# Reading a nanobody interface on FAM136A, mutation by mutation

The target is Protein FAM136A from Gnathostomata.

Target sequence: MAEVQQLRVQEAVDAMVKSVERENIRKMQGLMFRCSANCCEDTQASMQQVHQCIERCHAPLAQAQALVTSELERFQDRLARCTMHCNDKAKDSMDAGTKELQVKRQLDSCVTKCVDDHMHLIPTMTKKMKESLSSIGK

Starting nanobody, with residues numbered sequentially along the chain, as in the target: EVQLVESGGGLVQPGGSLRLSCAASGYTDSIYRMGWYRQAPGKGREFVAAIVRGGLVTYADSVKGRFTISRDNSKNTVYLQMNSLRAEDTAVYYCAAKGILESYYAYWGQGTQVTVSS

In silico complex, binder last:
């Protein structure tokens, strides 16, 4: 049961990351390269000025990668805290003498609810993330 | 159950480079995040870099621009390319891994020594 729930949420997160890369990050990478090529067209600029121009072209992509990473870490941390609470409750039940089979059922149900609740958040998180990514560089 | 084996540590001069590897074996489908931590003598473990299953990477500020983490998609192996090494990078480097439902790193390697000395 817990292994099935782990795979469910892991696959959903993997799919979300791939979607964000294809729809947003990849476009920004293309803009970065075009921006960098434009830096090289200024024949009045020094070599140092051209390099600094190119470095500025990379900033939006770096910003985007950091934003996506931060949102994923927040999501994973929330989910992990939810399942940690489930484990604490299971330990309390064991200490109180609840039978092992019943404790396992309670734990599985609790973890399933954690995953279901957090899976429901992924579409909203993805939407907000894409909106934030679209505003980078404006 | 997951086992992690680090390799690639050694002695190098300041400004030099090393490449660390971390090979994972066992039930590797359970791994969501793999990363590197380091511990200098008399100090606590310090985060260095991590990569999640979808390919996103995170770096500590102290190593940004000098270190690169990467993964071979087919080999369950994570690499840490360390360039422009400094004396303060001297430490035992540990590979660590966790699943998406876990709040702590459940799997650790035994560590590999990196020494930066002139």
């Amino acid at each position: 049961m817990a292994e099935v729930q782990q795979l469910r949420v892991q696959e959903a997160v993997d799919a979300m990351v791939k979607s964000v890369e294809r729809e947003n990050i990849r476009k920004m990478q293309g803009l970065m390269f075009r921006c960098s090529a434009n830096c090289c067209e200024d024949t009045q600029a020094s070599m140092q000025q051209v390099h600094q121009c190119i470095e500025r072209c990379h900033a939006p992509l770096a910003q985007a990668q950091a934003l996506v990473t931060s949102e994923l870490e927040r999501f994973q941390d929330r989910l992990a805290r939810c399942t940690m609470h489930c484990n604490d409750k299971a330990k309390d039940s064991m200490d109180a003498g609840t039978k092992e089979l019943q404790v396992k059922r309670q734990l599985d149900s609790c973890v399933t609810k954690c995953v279901d609740d957090h899976m429901h958040l992924i579409p909203t998180m993805t939407k907000k993330m894409k909106e934030s990514l679209s505003s980078i560089g404006k | 159950e997951v086992q992690l084996v680090e390799s690639g540590g050694g002695l190098v001069q300041p400004g030099g480079s090393l490449r660390l590897s971390c090979a994972a074996s066992g039930y590797t489908d359970s791994i969501y995040r793999m990363g590197w931590y380091r511990q200098a003598p008399g100090k606590g473990r310090e985060f260095v870099a991590a990569i999640v299953r979808g390919g996103l990477v995170t770096y500590a500020d102290s190593v940004k621009g000098r270190f690169t983490i990467s993964r071979d998609n087919s080999k369950n192996t994570v690499y840490l390319q360390m360039n422009s090494l400094r004396a303060e990078d001297t430490a035992v480097y540990y590979c660590a891994a966790k699943g998406i439902l876990e709040s702590y790193y459940a799997y650790w390697g035994q560590g590999t020594q990196v020494t930066v000395s002139s």

Every structure and every binding effect described here is computed, the effects being predicted by scoring modelled interfaces, and nothing has been measured in the laboratory.

## S30→D

When S30→D is modelled in the starting nanobody, the first incumbent, the complex with the target is strongly destabilized. S30 sits in CDR1, where its backbone hydrogen-bonds to the target's Q6. The mutation leaves the backbone in place but swaps a small, neutral side chain for a larger, negatively charged one. The model of the mutant is too uncertain to show what D30 touches. A plausible reading is that the extra bulk and charge disturb a spot where the nanobody's backbone needs to come close. The incumbent stays.

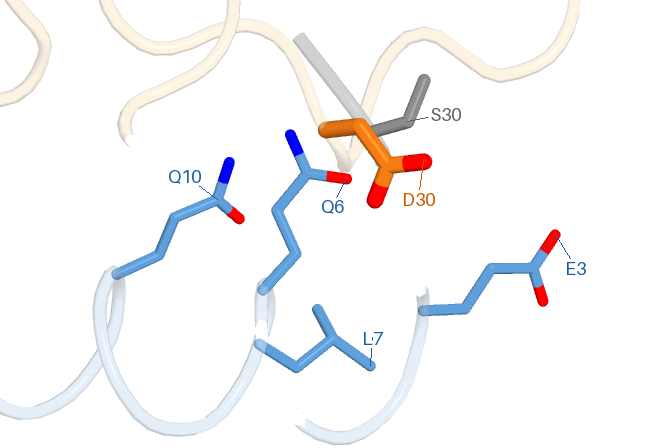
Close-up of S30→D, with the old side chain in gray, the new one in orange and the target's E3, Q6, L7 and Q10 in blue. Throughout, dashed lines are the polar contacts of just the one model drawn; the text follows the consensus of the predictions, so the two can differ.

## L101→F with E102→G

Judged against the incumbent, the L101→F, E102→G mutant has a looser predicted hold on the target. Both residues are in CDR3. L101 packs against the target's Q6, L79 and T83, and its backbone hydrogen-bonds to T83; the backbone of E102 hydrogen-bonds to the target's Q76. The mutant brings a larger, aromatic side chain at 101 and removes the side chain at 102. No trustworthy contacts emerge for either new residue. Glycine makes a backbone more flexible, which may weaken the hold on Q76, but the two mutations came together and the blame can't be divided. The starting nanobody remains the incumbent.

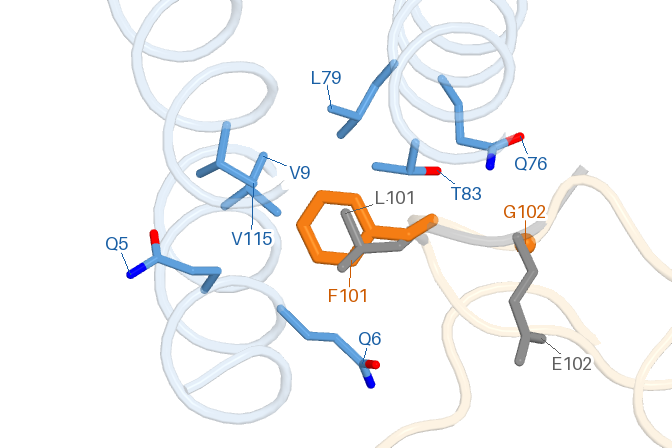
Close-up of L101→F and E102→G, the mutant laid onto the earlier design's pose, with the target's Q5, Q6, V9, Q76, L79, T83 and V115.

## S30→R

Should S30→R be made, recognition of the target is expected to deteriorate. The position is again the CDR1 serine whose backbone bonds to the target's Q6. Arginine is much longer than serine and positively charged. As the model can't place R30 reliably, there is no new contact to set against the loss. Since arginine and aspartate carry opposite charges and both are predicted to weaken binding, the simplest inference is that this position favors a small, uncharged side chain. S30 is kept.

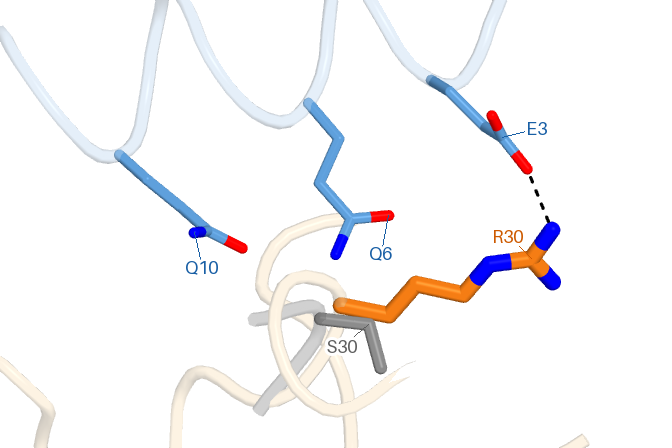
Close-up of S30→R, with the target's E3, Q6 and Q10.

## L56→F

When L56→F is modelled, the complex with the target is stabilized. L56 lies in CDR2 and packs on the target's V17 and V68. In the mutant, F56 keeps both of those contacts and adds L72. The likely reason is size: the larger, aromatic side chain covers more of a greasy patch on the target without giving up what leucine already held. The mutation is carried forward, so the incumbent now has F56.

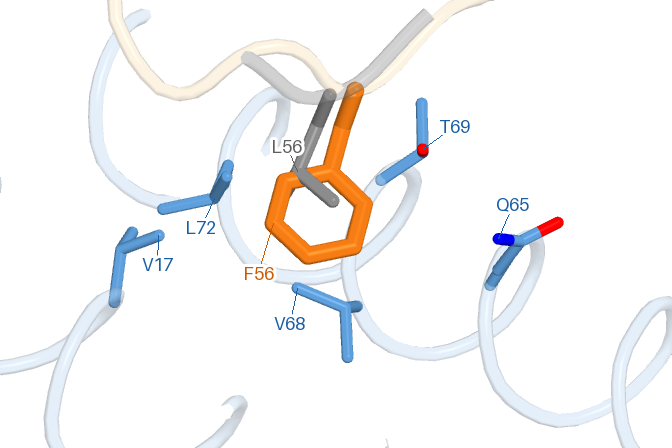
Close-up of L56→F, with the target's V17, Q65, V68, T69 and L72.

## S30→H with L101→Y

Judged against the new incumbent, the S30→H, L101→Y mutant has a far looser predicted hold on the target. Before the change, the backbone of S30 bonds to the target's Q6, while L101 packs on Q6, L79 and T83 and bonds to T83 through its backbone. Histidine is bulkier than serine, and tyrosine adds both a ring and a polar hydroxyl where leucine was purely greasy. The model doesn't settle on a dependable position for either residue. Tyrosine's polarity may suit the surroundings of L79 poorly, though histidine could be just as responsible. The incumbent with F56 stands.

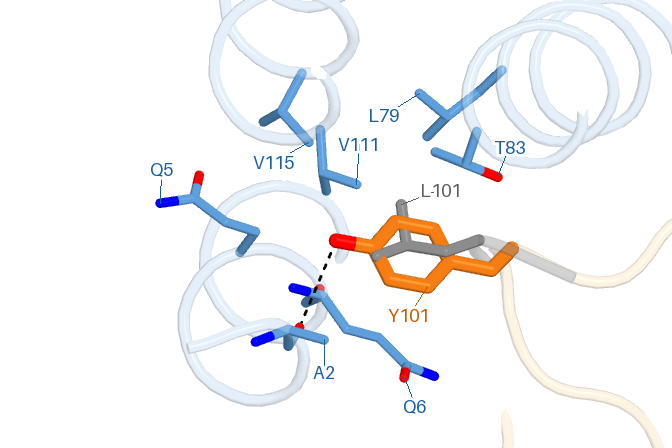
Close-up of L101→Y, with the target's A2, Q5, Q6, L79, T83, V111 and V115.

## F56→V

Should F56→V be made, recognition of the target is predicted to deteriorate badly. F56 is the CDR2 phenylalanine that packs on the target's V17, V68 and L72. Valine is still greasy but much smaller, and its contacts can't be read with any confidence. With the rest of the loop unchanged, valine is probably too short to cover the patch that phenylalanine covers. F56 is retained.

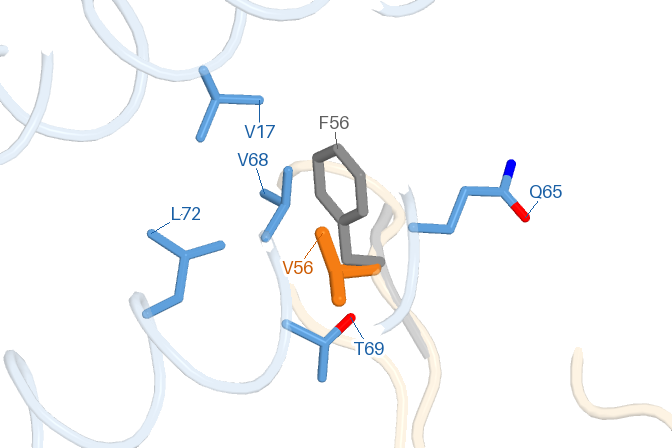
Close-up of F56→V, the mutant laid onto the earlier design's pose, with the target's V17, Q65, V68, T69 and L72.

## I100→L with L101→F

When I100→L and L101→F are modelled together, the complex with the target is strongly destabilized. In the incumbent, I100 packs on the target's V9, Q10 and V13 and bonds to Q76 through its backbone, next to L101 with its contacts to Q6, L79 and T83. In the mutant the nanobody sits differently on the target: L100 now meets V17, V68 and L72, and F101 meets V17, E21, I25, Q65 and V68. The new contacts are numerous and partly greasy, yet they replace the original set instead of adding to it. A phenylalanine too large for leucine's place could force such a shift, although this pair doesn't show which mutation does so. The incumbent is unchanged.

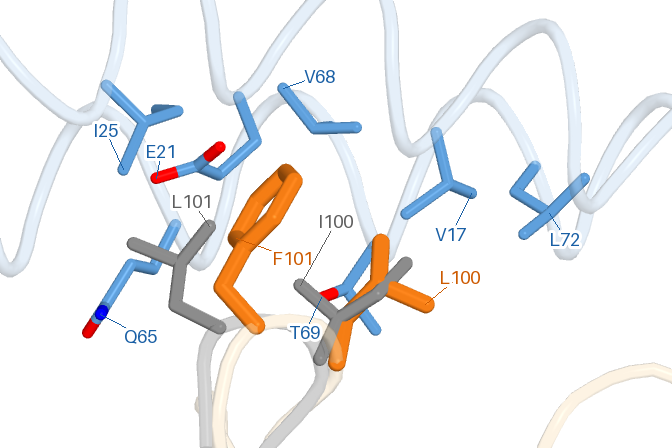
Close-up of L101→F and I100→L, the old nanobody laid onto the new pose, with the target's V17, E21, I25, Q65, V68, T69 and L72.

## R53→K

Judged against the incumbent, the R53→K mutant has a looser predicted hold on the target. R53, in CDR2, packs on the target's Q10 and forms a salt bridge with D14. K53 keeps the positive charge but only grazes those two residues, and the salt bridge is gone. Charge alone therefore seems insufficient: arginine's larger, flat charged group can pack and pair at once, which lysine's smaller one does less well. R53 stays.

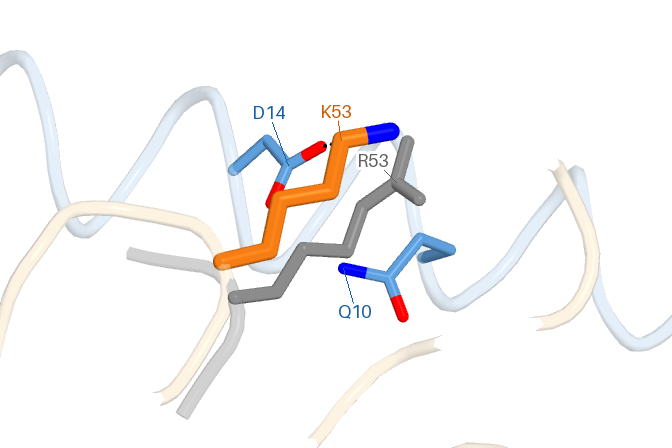
Close-up of R53→K, with the target's Q10 and D14.

## Y32→P with V52→L

Should Y32→P and V52→L be made, recognition of the target is predicted to deteriorate badly. Y32, in CDR1, packs on the target's Q76, whereas V52, in CDR2, makes only slight contact with L72. Proline takes away tyrosine's ring and stiffens the backbone; leucine is a modest enlargement of valine. Neither new residue can be placed with confidence. The loss of the aromatic ring over Q76 is the more obvious suspect, but the mutations weren't modelled separately. The incumbent holds its place.

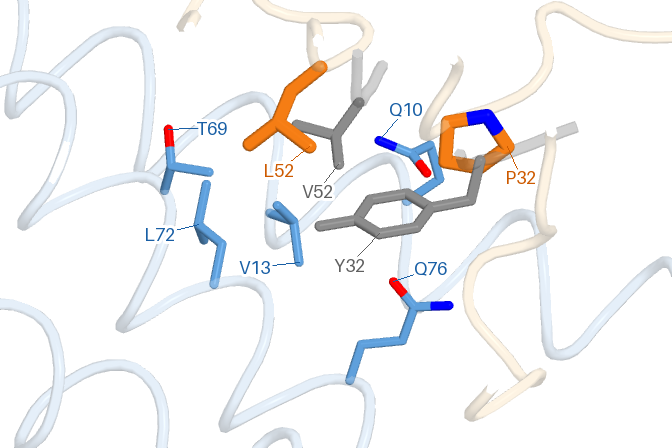
Close-up of Y32→P and V52→L, with the target's Q10, V13, T69, L72 and Q76.

## L101→I

When L101→I is modelled, the complex with the target is destabilized. This is a subtle mutation, since isoleucine has the same number of atoms as leucine and is just as greasy. I101 still packs on the target's Q6 and L79, and its backbone still bonds to T83, but the packing against T83 disappears. Isoleucine branches closer to the backbone, and that difference in shape probably costs the contact. L101 is kept.

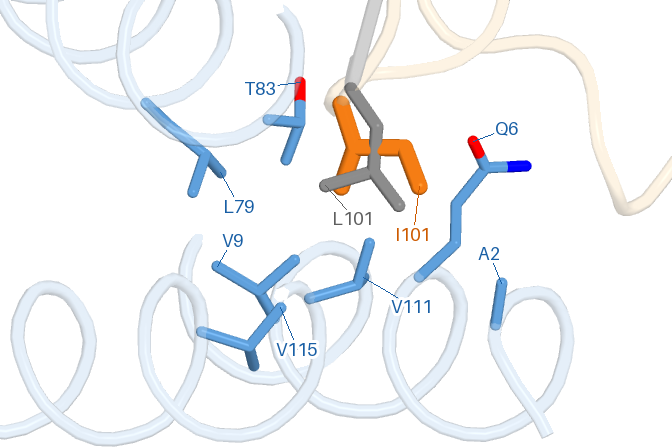
Close-up of L101→I, with the target's A2, Q6, V9, L79, T83, V111 and V115.

## K98→R

Judged against the incumbent, the K98→R mutant has a far looser predicted hold on the target. K98 is at the start of CDR3 and hydrogen-bonds to the target's Q76. R98 loses that bond and makes only marginal contact with Q76 and its neighbor D77. The positive charge is preserved, so charge doesn't explain the result; arginine's bulkier end group may simply fit less well here. The lost bond looks small beside so large a predicted effect, and the contacts don't account for the rest. K98 remains.

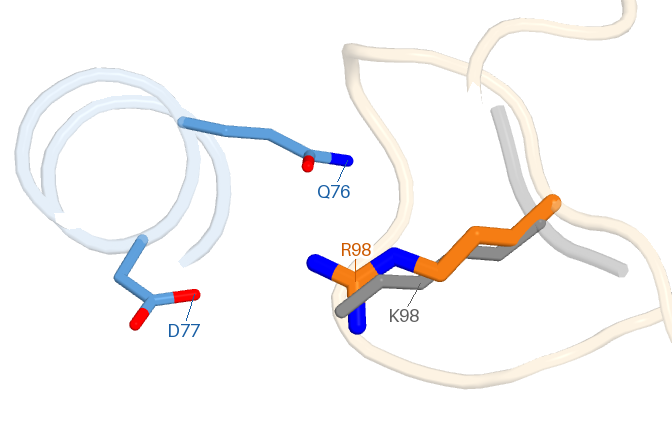
Close-up of K98→R, with the target's Q76 and D77.

## T58→R with G99→D

Should T58→R and G99→D be made, recognition of the target is predicted to deteriorate badly. T58, in CDR2, hydrogen-bonds to the target's E73 in the incumbent, and G99, in CDR3, lies lightly against Q6 and Q76. On paper, an arginine near E73 might find a partner of opposite charge, but the model gives no reliable contact for R58 or for D99. Both mutations put a bulky, charged side chain where a small one sat, which may be hard to accommodate. Which of them matters more is unknown. The incumbent is untouched.

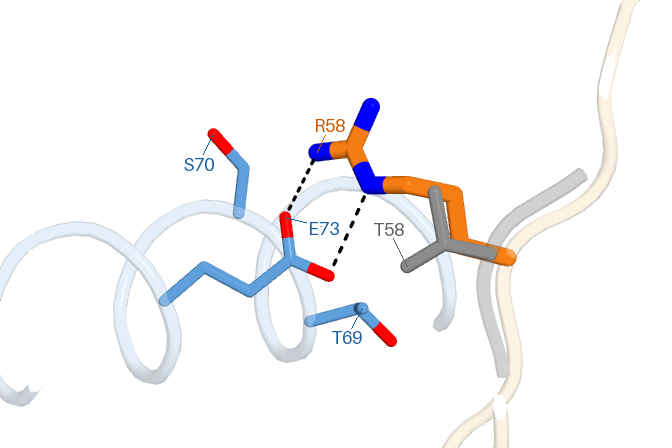
Close-up of T58→R, with the target's T69, S70 and E73.

## G99→L with L101→M

When G99→L and L101→M are modelled together, the complex with the target is strongly destabilized. Locally, the mutant seems to gain. The backbone of L99 bonds to the target's Q76, and M101 keeps all of leucine's contacts while adding Q5 and V9. Y32 also packs on L72 and bonds to its backbone. Elsewhere there are losses: S30 no longer bonds to Q6, F56 no longer packs on L72, and T58 no longer bonds to E73. Adding a side chain at G99 may push the neighboring loops out of place, but the pair doesn't prove it. The incumbent survives.

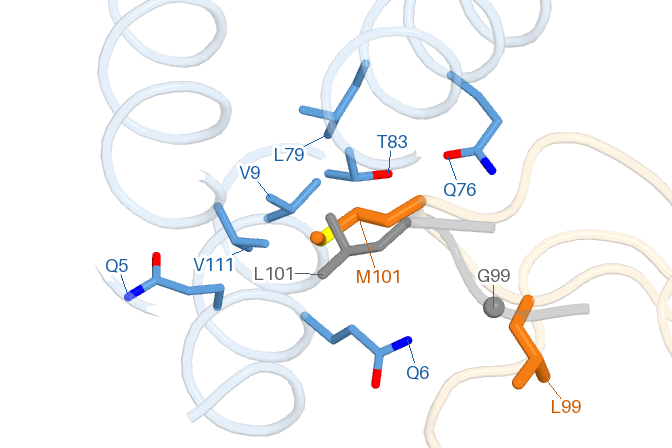
Close-up of L101→M and G99→L, with the target's Q5, Q6, V9, Q76, L79, T83 and V111.

## Y32→I with L101→W

Judged against the incumbent, the Y32→I, L101→W mutant has a far looser predicted hold on the target. Y32 packs on the target's Q76, and L101 fills its usual place against Q6, L79 and T83. The mutant removes an aromatic ring from CDR1 and puts a much larger one into CDR3. Neither residue's contacts can be trusted in the model. Tryptophan is probably too big for the space leucine occupies, though the loss of tyrosine could contribute as well. Nothing is carried forward.

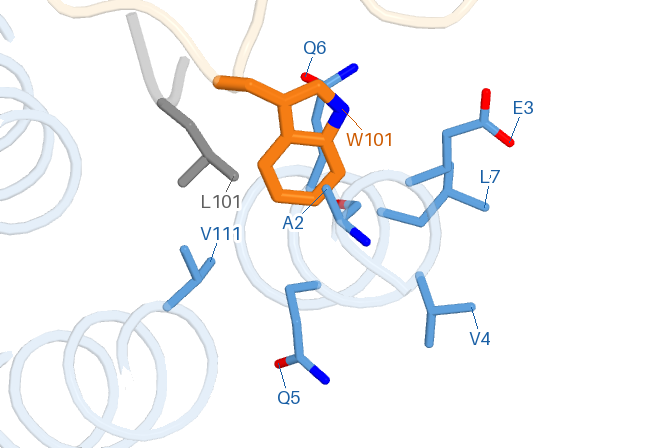
Close-up of L101→W, the mutant laid onto the earlier design's pose, with the target's A2, E3, V4, Q5, Q6, L7 and V111.

## L101→F

Should L101→F be made, recognition of the target is expected to deteriorate. Here phenylalanine stands alone at 101, and the nanobody again settles differently on the target. F101 packs on V17, V20, E21, I25, Q65 and V68, well away from leucine's partners Q6, L79 and T83. This single mutation is thus enough to move the modelled pose, which fits the idea that the ring is too large for leucine's place. It finds a greasy surface, but the predicted exchange is unfavorable. L101 stays.

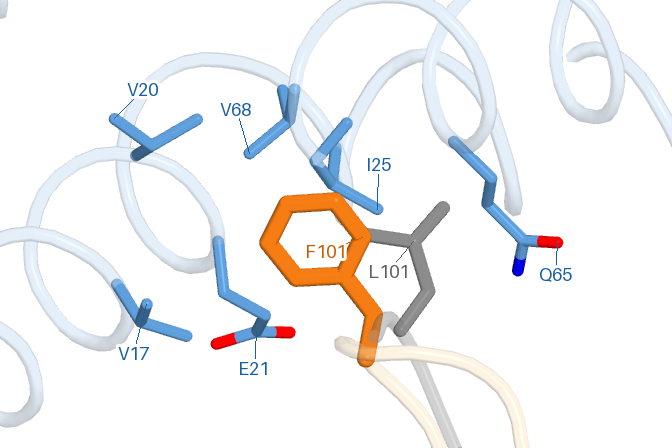
Close-up of L101→F, the old nanobody laid onto the new pose, with the target's V17, V20, E21, I25, Q65 and V68.

## G54→A with F56→V

When G54→A and F56→V are modelled together, the complex with the target is stabilized. In the incumbent, G54 only brushes the target's V17, and F56 packs on V17, V68 and L72. In the mutant, A54 packs on D14 and V17, while V56 packs on T69 and L72. Alanine's extra methyl group seems to take over the contact with V17 that the shorter valine gives up. Valine without A54 was predicted to be much weaker, so the benefit appears to depend on the alanine; A54 beside F56 was not modelled. Both mutations are carried forward, and the incumbent now has A54 and V56.

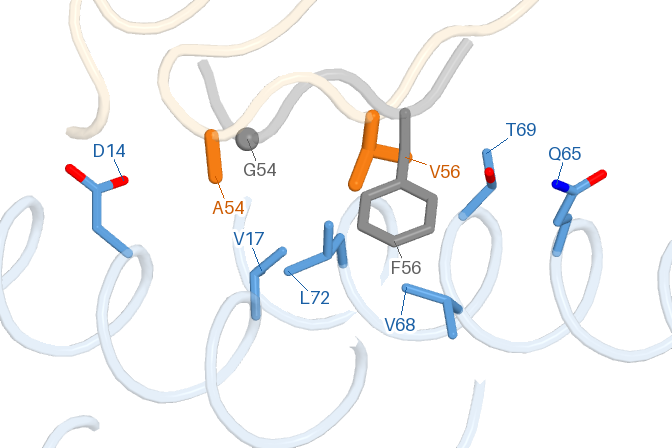
Close-up of F56→V and G54→A, with the target's D14, V17, Q65, V68, T69 and L72.

## I31→L

Judged against the incumbent, the I31→L mutant has a predicted hold on the target that is neither clearly firmer nor looser. I31, in CDR1, makes only faint contact with the target's Q10, and L31 does the same. Around it, Y32 gains packing on V13 and V56 gains packing on V17, while K98 loses its hydrogen bond to Q76. An exchange of two greasy side chains of equal size at the margin of the interface would be expected to matter little. The mutation is not adopted.

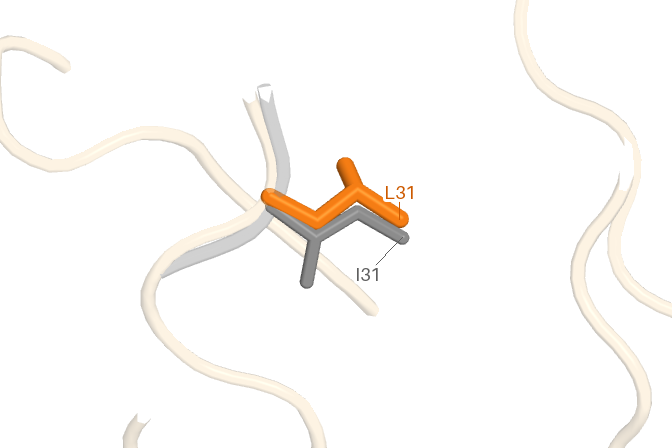
Close-up of I31→L, where no target residue is close enough to be drawn.

## The best design

The best design is the starting nanobody with two changes in CDR2, G54→A and L56→V. Its predicted binding is far stronger than that of the starting nanobody, and its modelled interface is moderately confident.

Best design sequence: EVQLVESGGGLVQPGGSLRLSCAASGYTDSIYRMGWYRQAPGKGREFVAAIVRAGVVTYADSVKGRFTISRDNSKNTVYLQMNSLRAEDTAVYYCAAKGILESYYAYWGQGTQVTVSS

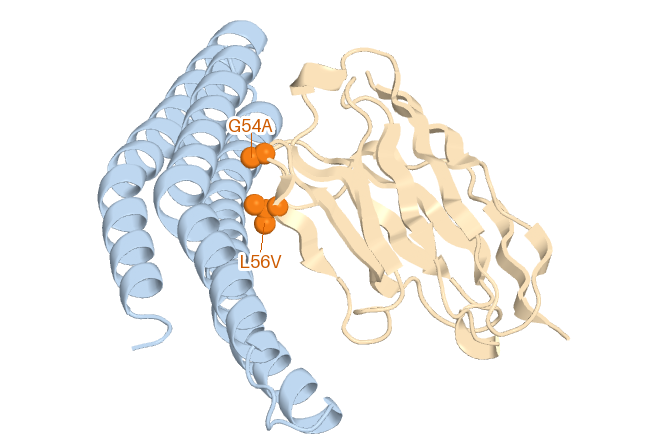
The whole final complex, with the target in pale blue, the nanobody in pale orange and the side chains that differ from the start as orange spheres.

## What FAM136A wants from a binder

The modelled site is a helical surface with greasy patches bordered by acidic and polar residues, and the predictions favor a nanobody that matches each part closely.

At 101, they favor leucine, packed against the target's Q6, L79 and T83. Isoleucine and phenylalanine each weaken predicted binding on their own. Tyrosine, methionine and tryptophan appeared only in weaker pairs, so their own effects are less certain. Extra contacts at this position are no guarantee of a better design.

Positions 54 and 56 are best considered together. Next to G54, phenylalanine at 56 is favored over leucine, and valine is poor. Next to A54, valine becomes part of the best design, with the two small side chains sharing V17, T69 and L72.

For the acidic residues, R53 reaches D14 and R33 reaches E73. Lysine is a predicted step down at 53; R33 was never varied. K98 is favored over arginine, though its bond to Q76 can vanish without a clear penalty, as the I31→L mutant shows.

At 30, a small, neutral side chain is favored, since aspartate and arginine both weaken predicted binding and histidine fared badly in a pair. Y32, T58 and G99 are sensibly left alone, but they changed only alongside other residues, so that advice is tentative. I100 and E102 also contribute contacts, and their mutations were likewise never isolated. Position 31 tolerates leucine.

Above all, the predictions warn against large side chains in snug places and against assuming that like charge means like function.